# A minibinder on the strands of ribosomal protein uL14c

The surface we are looking at is a patch of beta strands and bordering loops, where isoleucine, valine and leucine side chains lie among lysines and other polar residues. It belongs to uL14c, a protein of the large ribosomal subunit, and a 90-residue minibinder covered it, mainly with its first helix.

The target sequence: MIQVQTYLNIADNSGASTIMCINILGTHNPHYAKIGDKIIAVIKSISKKSSVKKSDIVKALVIRTRQKLIRSDGTIIHFPKNEAILLDKANNPQGTRIFGPITKEIHLKNFYKISSLAQEII

The starting binder: QYPYFPQTEKQFDLLPEFLNQVYKLIDKNGGEITAKQLEKFVKENEKKISPFYLKIYSKIIEYMKKKEKKVDVMDIVYLFQKFANEMENQ

Here is the predicted structure of the unmutated complex.
């Protein structure tokens, strides 16, 4: 379950490696982030030549979760790690590549620019 | 865990800018700050801070003085949501 204080790995080439969730766009207690949800997070680790800095506050999109995603046809999707990508103010990806697959749920939420950076949609 | 306050997408999108103003202050002071520390920060940066955020800071500082409480980043997120909602609903 992704909630406030949950750590996520970054799956893009933005320069961040891990983030910690501090706010989830949404409305209810308990509040959990799902694939396709936007979060506010603090950067906890970066690569050596990153343009983003540790302790920066960023907007991110959850792209993969450990929690099961159950599709209407009964298909169950889940991942070994919680992962996100960084967004800018206009909800565009900060990076130019997404590592690993994204899900149709991302595409269906009109994140088409994000889908174009992924090599596989599952 | 804090009580829930309604959050518009506009308020959500303002949080990174707001938090980036104050988070470094919180982090360099061991993860919590006092009302006095926040008040000094706001005064030193007053010209760079929008009137909307200045009102939010004023309400946060007043809250912190009344409760005699240090705040961390989670407290700041909560208080931003609380006071942003109060200002928009009045």
């Amino acid at each position: 379950m992704i909630q406030v204080q949950t750590y996520l790995n970054i799956a893009d080439n933005s320069g961040a490696s891990t983030i910690m969730c501090i706010n989830i766009l949404g409305t209810h207690n308990p509040h959990y982030a799902k694939i396709g949800d936007k979060i506010i997070a603090v950067i906890k680790s970066i690569s050596k030549k990153s343009s983003v800095k540790k302790s920066d506050i960023v907007k991110a999109l959850v792209i993969r979760t450990r929690q099961k995603l159950i599709r209407s046809d009964g298909t169950i999707i889940h991942f070994p790690k919680n992962e996100a990508i960084l967004l800018d103010k206009a909800n565009n990806p900060q990076g130019t590549r997404i590592f690993g697959p994204i899900t149709k749920e991302i595409h269906l939420k009109n994140f088409y620019k994000i889908s174009s950076l992924a090599q596989e949609i599952i | 865990q804090y009580p829930y306050f309604p959050q518009t997408e506009k308020q959500f999108d303002l949080l990174p800018e707001f938090l980036n103003q104050v988070y470094k202050l919180i982090d360099k002071n061991g993860g919590e700050i006092t009302a006095k520390q926040l008040e000094k920060f706001v005064k030193e940066n007053e010209k760079k801070i929008s009137p909307f955020y200045l009102k939010i800071y004023s309400k946060i500082i007043e809250y912190m003085k009344k409760k005699e409480k240090k705040v961390d980043v989670m407290d700041i997120v909560y208080l931003f949501q609380k006071f942003a909602n109060e200002m928009e609903n009045q």

Nothing here was measured: every structure and every outcome came from a computer prediction. Each mutant was compared with its parent, the best design up to that point, and a mutation was carried forward only if it ranked better.

## Helix 1 across the strands

We begin with D27T, in the binder's helix 1, which left the ranking about where it was. Asp27 had made a hydrogen bond to the target's Ser55, while threonine found no lasting partner. Elsewhere, the binder's Tyr4 settled against target Pro30. The hydrogen bond seemed dispensable, but with no gain the parent stayed.

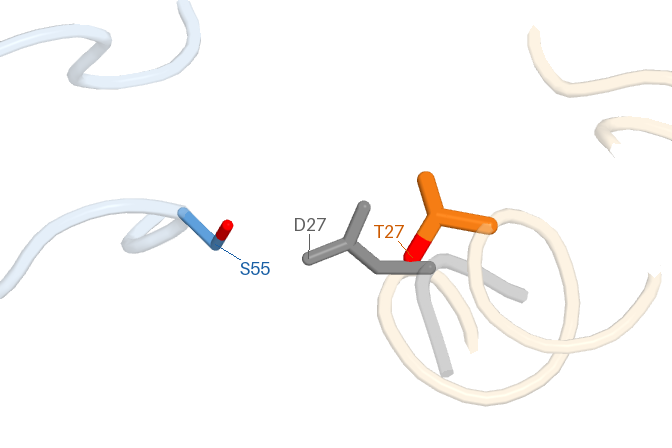
D27T beside target Ser55, with the old side chain in gray, the new one in orange and target residues in blue. In every panel, a dashed line is a polar contact in that particular model; a bond that most other predictions lack is treated as absent in the text.

P16Y, in the same helix, came out far ahead in the prediction. Proline had touched only the target's Ile40, whereas tyrosine reached across Ile40, Ile57, Val58 and Lys59. The broad ring probably covered this largely nonpolar surface better, and removing a proline may also have helped the helix.

Other contacts shifted too. The binder's Phe5 met target Ile24, Pro6 made a backbone hydrogen bond with target Gly26, and Lys24 formed a salt bridge with target Asp56. Binder Gln7 and Val77 let go of target Asn23, and Asn20 lost its hydrogen bond to the backbone of target Ile57. This mutant became the parent.

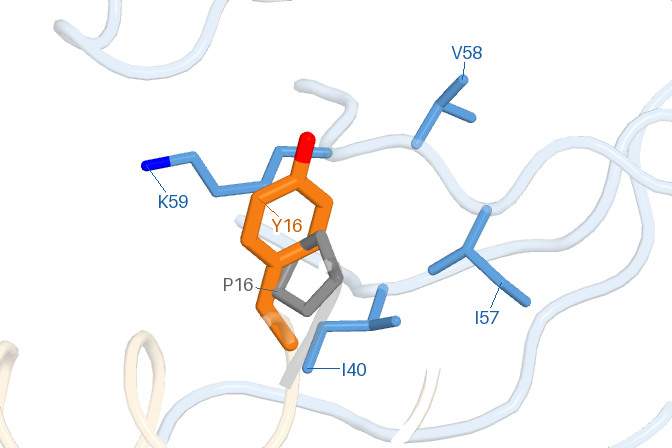
P16Y with target Ile40, Ile57, Val58 and Lys59.

Two turns along the helix, Y23G ranked worse. Tyr23 had lain against the target's Val42, Ser55 and Ile57, and glycine, having no side chain, kept none of this. The binder's Asp27 now leaned on target Ser55, which apparently did not make up for the missing ring.

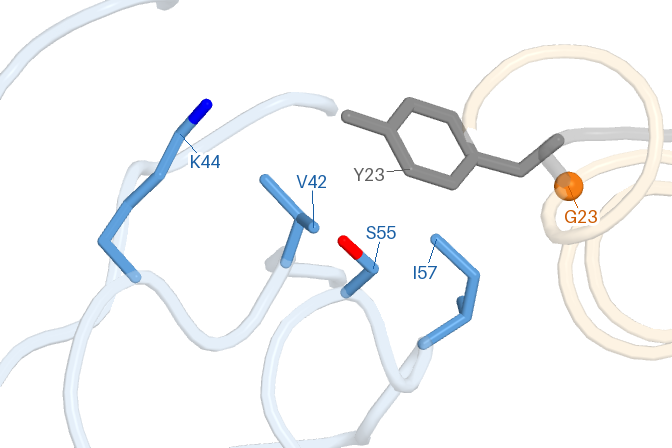
Y23G with target Val42, Lys44, Ser55 and Ile57.

Y23I, at the same position, was strongly disfavored by the calculation. The model could no longer place the binder reliably, so there were no new contacts to read. Isoleucine is hydrophobic, but shorter than tyrosine and branched near the backbone, which suggested that nonpolar character alone was not enough.

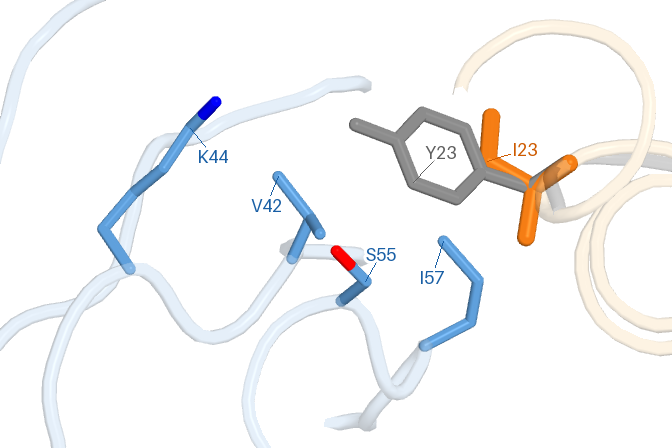
Y23I laid onto the parent's pose, with target Val42, Lys44, Ser55 and Ile57.

## The N-terminal loop and the face of helix 1

F5Y, in the binder's N-terminal loop, ranked about level with the parent and was not kept. Phenylalanine had touched the target's Val4, Ile24, Pro30 and His31, and tyrosine traded Pro30 for Asn23 while holding the rest. This edge of the site seemed to accept either ring.

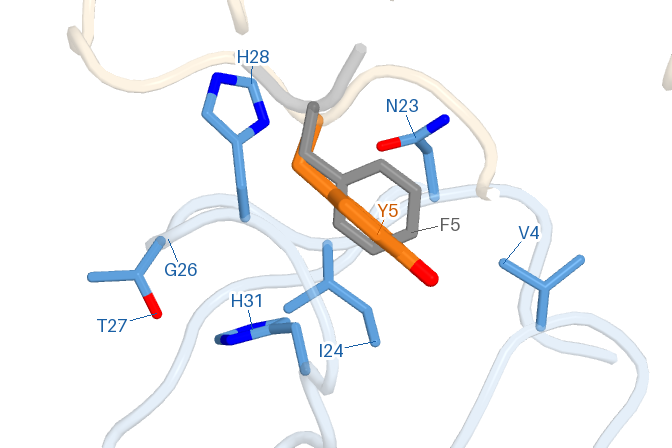
F5Y with target Val4, Asn23, Ile24, Gly26, Thr27, His28 and His31.

Back on helix 1, Y23W came out behind. Tryptophan retained the target's Val42, Ser55 and Ile57 and added Ile22, although the binder's Met74 lost touch with target Gln5, as it had in the glycine mutant. Notice that a wider reach did not bring a better rank. Taken together, glycine, isoleucine and tryptophan suggested a site suited to tyrosine's particular size and shape.

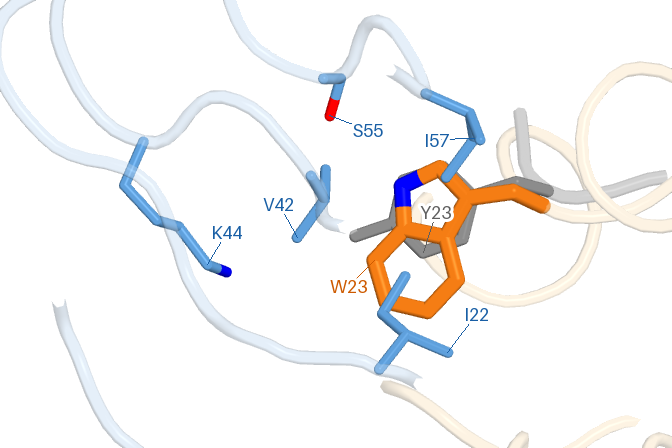
Y23W with target Ile22, Val42, Lys44, Ser55 and Ile57.

L15Q, also in helix 1, brought a large predicted loss. Leu15 had rested on the target's Asn23 and Ile40, and with glutamine no dependable arrangement of the complex emerged. A polar amide is costly to bury without hydrogen bond partners, and it was probably a poor neighbor for Ile40.

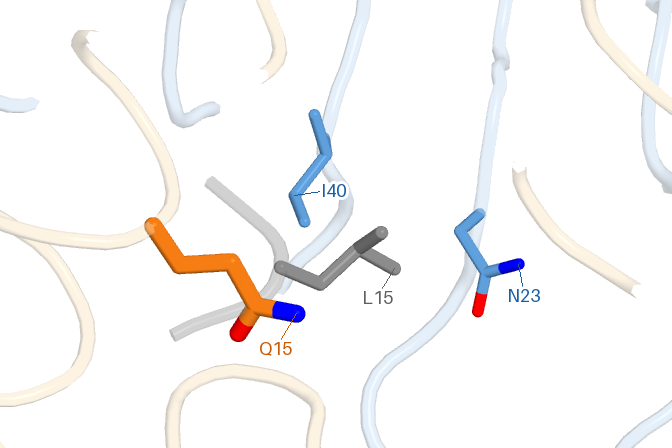
L15Q superimposed on the parent's pose, with target Asn23 and Ile40.

Nearby, D13Y ranked far worse. Asp13 had formed a salt bridge with the target's Lys59, and the uncharged tyrosine made no persistent contact in its place. The binder's Phe5 and Phe12 also slipped off target Ile24. The likely lesson was that charge mattered more here than bulk.

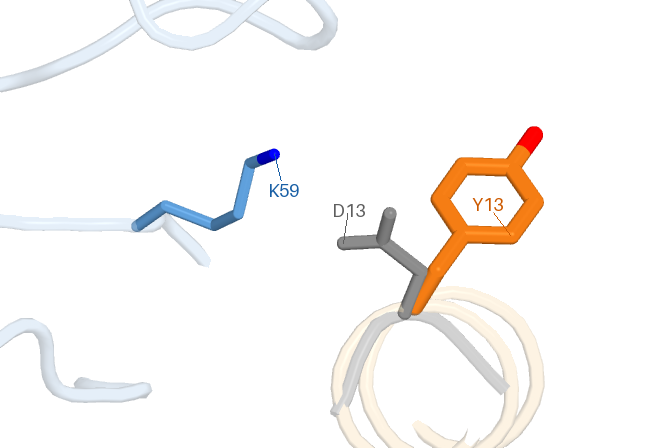
D13Y with target Lys59.

The calculation disfavored T8W, in the loop just before helix 1. Threonine and tryptophan each only grazed the target's Leu25, so local contacts explained little. However, the binder lost Phe5's contact with target Ile24 and Pro6's backbone bond to target Gly26, hinting that the large ring disturbed the loop.

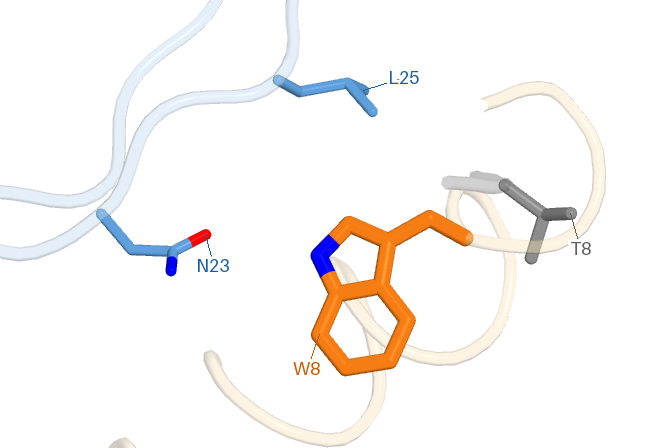
T8W with target Asn23 and Leu25.

L15Y came out far behind the parent. Where leucine had fitted against the target's Asn23 and Ile40, tyrosine left the binder's placement uncertain. Since a polar amide and a larger ring had both fared badly, the position appeared to need a compact, nonpolar side chain.

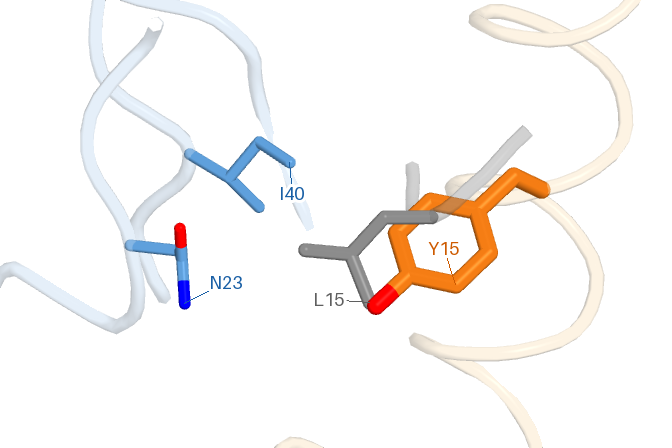
L15Y laid onto the parent's pose, with target Asn23 and Ile40.

## Around the target's Lys38 and Lys59

D13E produced a predicted gain. Glutamate carries the same charge as aspartate on a chain one methylene longer. It kept the salt bridge to the target's Lys59, lay along that lysine, and added a salt bridge to Lys38 and a hydrogen bond to Asn91. Set beside D13Y, this suggested that the position rewarded a negative charge with more reach.

In the binder's loop, Tyr4 met target Pro30 and Gln7 regained its hydrogen bond to target Asn23, while Phe5 left target Ile24 and Pro6 lost its bond to target Gly26. The parent now carried P16Y+D13E.

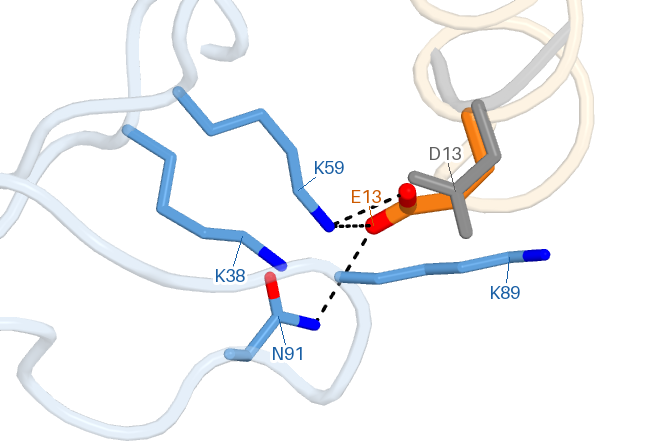
D13E with target Lys38, Lys59, Lys89 and Asn91.

Next door, F12N was heavily disfavored. Phe12 had nestled among the target's Ile24, Leu25, Lys38, Ile39, Ile40 and Lys59, but the small, polar asparagine held only Leu25. The binder's Glu9 and Glu13 both lost their salt bridges to target Lys38, so the ring probably steadied its charged neighbors as well as burying nonpolar surface.

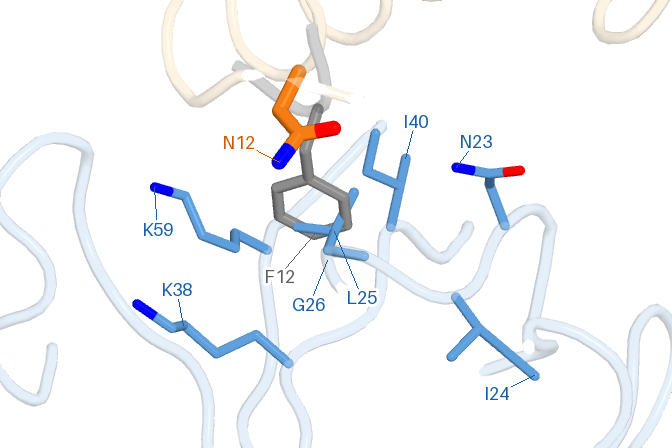
F12N with target Asn23, Ile24, Leu25, Gly26, Lys38, Ile40 and Lys59.

## Polar positions on helices 4 and 1

With Q81M, in the binder's helix 4, the design ranked far worse. Gln81 had merely brushed the target's Asn23, and methionine had no stable contact. Yet the binder shifted on the target, parting its Tyr4, Gln7 and Glu9 from target Pro30, Asn23 and Leu25, respectively. So faint an original contact did not explain why it moved.

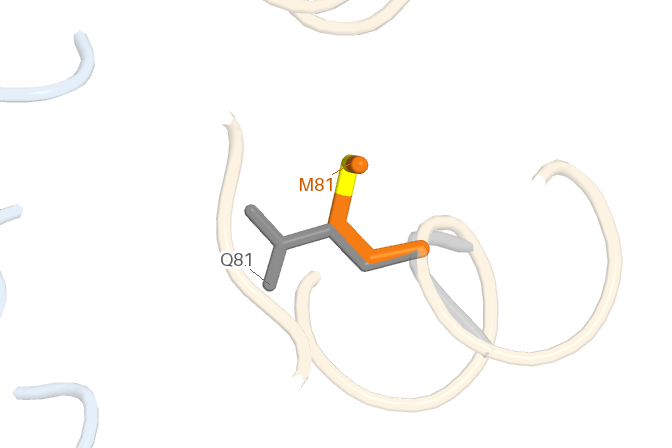
Q81M with the parent binder laid onto the new pose and no target residue near enough to draw.

E9R, near the start of helix 1, gave a large predicted loss. Glu9 had lain against the target's Leu25 and paired with Lys38, and with arginine the model settled on no trustworthy pose. Reversing the charge presumably turned attraction to that lysine into repulsion.

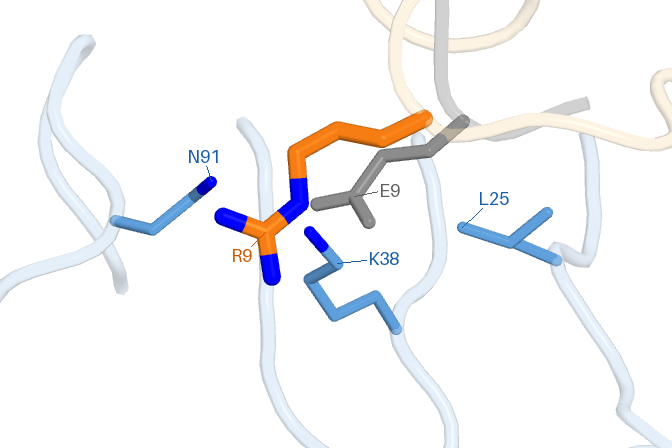
E9R superimposed on the parent's pose, with target Leu25, Lys38 and Asn91.

N20D, in the middle of the helix, fell far behind in the prediction. Asn20 had sat against the target's Ile57, which aspartate hardly reached. Further away, binder Glu9 left target Leu25, and Glu13 lost its links to target Lys38 and Asn91. The two side chains are similar in size, so the likely cost was placing a charge beside a hydrophobic residue.

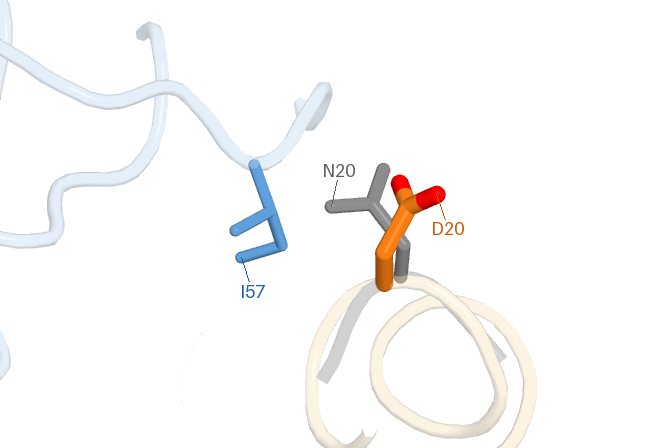
N20D with target Ile57.

D27E made no appreciable difference to the ranking, and the parent was retained. Glutamate made a hydrogen bond to the target's Ser55, just as aspartate had. Since threonine had dropped that bond without penalty, the position seemed to contribute little.

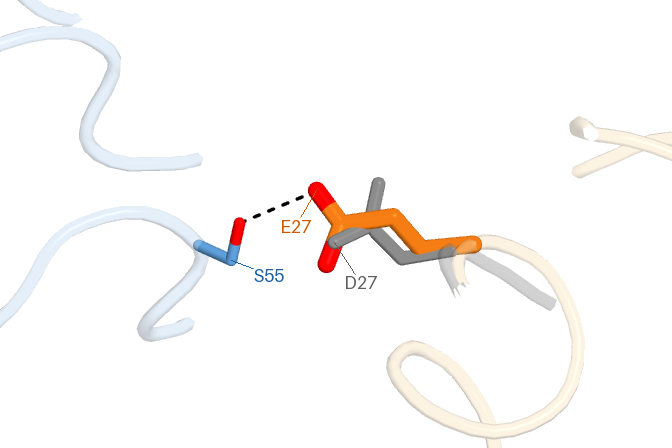
D27E with target Ser55.

## The interface as a whole

The best design was P16Y+D13E. It ranked far better than the starting binder, and its interface was predicted with confidence.

Its sequence: QYPYFPQTEKQFELLYEFLNQVYKLIDKNGGEITAKQLEKFVKENEKKISPFYLKIYSKIIEYMKKKEKKVDVMDIVYLFQKFANEMENQ

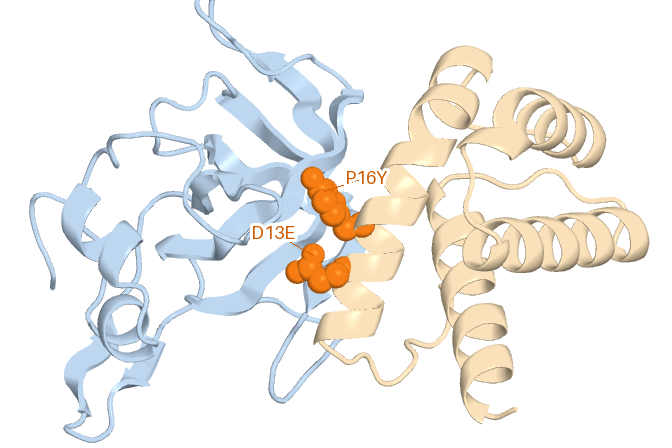
The final complex, with the target in pale blue, the binder in pale orange and the side chains changed by P16Y+D13E as orange spheres.

So what did this target want from a binder? The predictions favored a helix that covered the nonpolar strand surface around target Ile40 and Ile57. On the binder, that meant aromatic rings at Phe12 and Tyr16, a compact hydrophobic side chain at Leu15, and tyrosine in preference to every alternative tried at position 23. Leu19 also lay on this surface but was never varied.

Beside that core, the predictions favored acidic side chains, with the binder's Glu9 facing target Lys38 and its Glu13 long enough to reach both Lys38 and Lys59. They also favored leaving the binder's Thr8, Asn20 and Gln81 alone, however modest their contacts looked, while positions 5 and 27 tolerated the mutations tried.

The changes to avoid, by these calculations, were small or polar replacements in the hydrophobic core, extra bulk at binder positions 8, 15 and 23, a negative charge at 20, and the loss or reversal of the charges facing the target's lysines.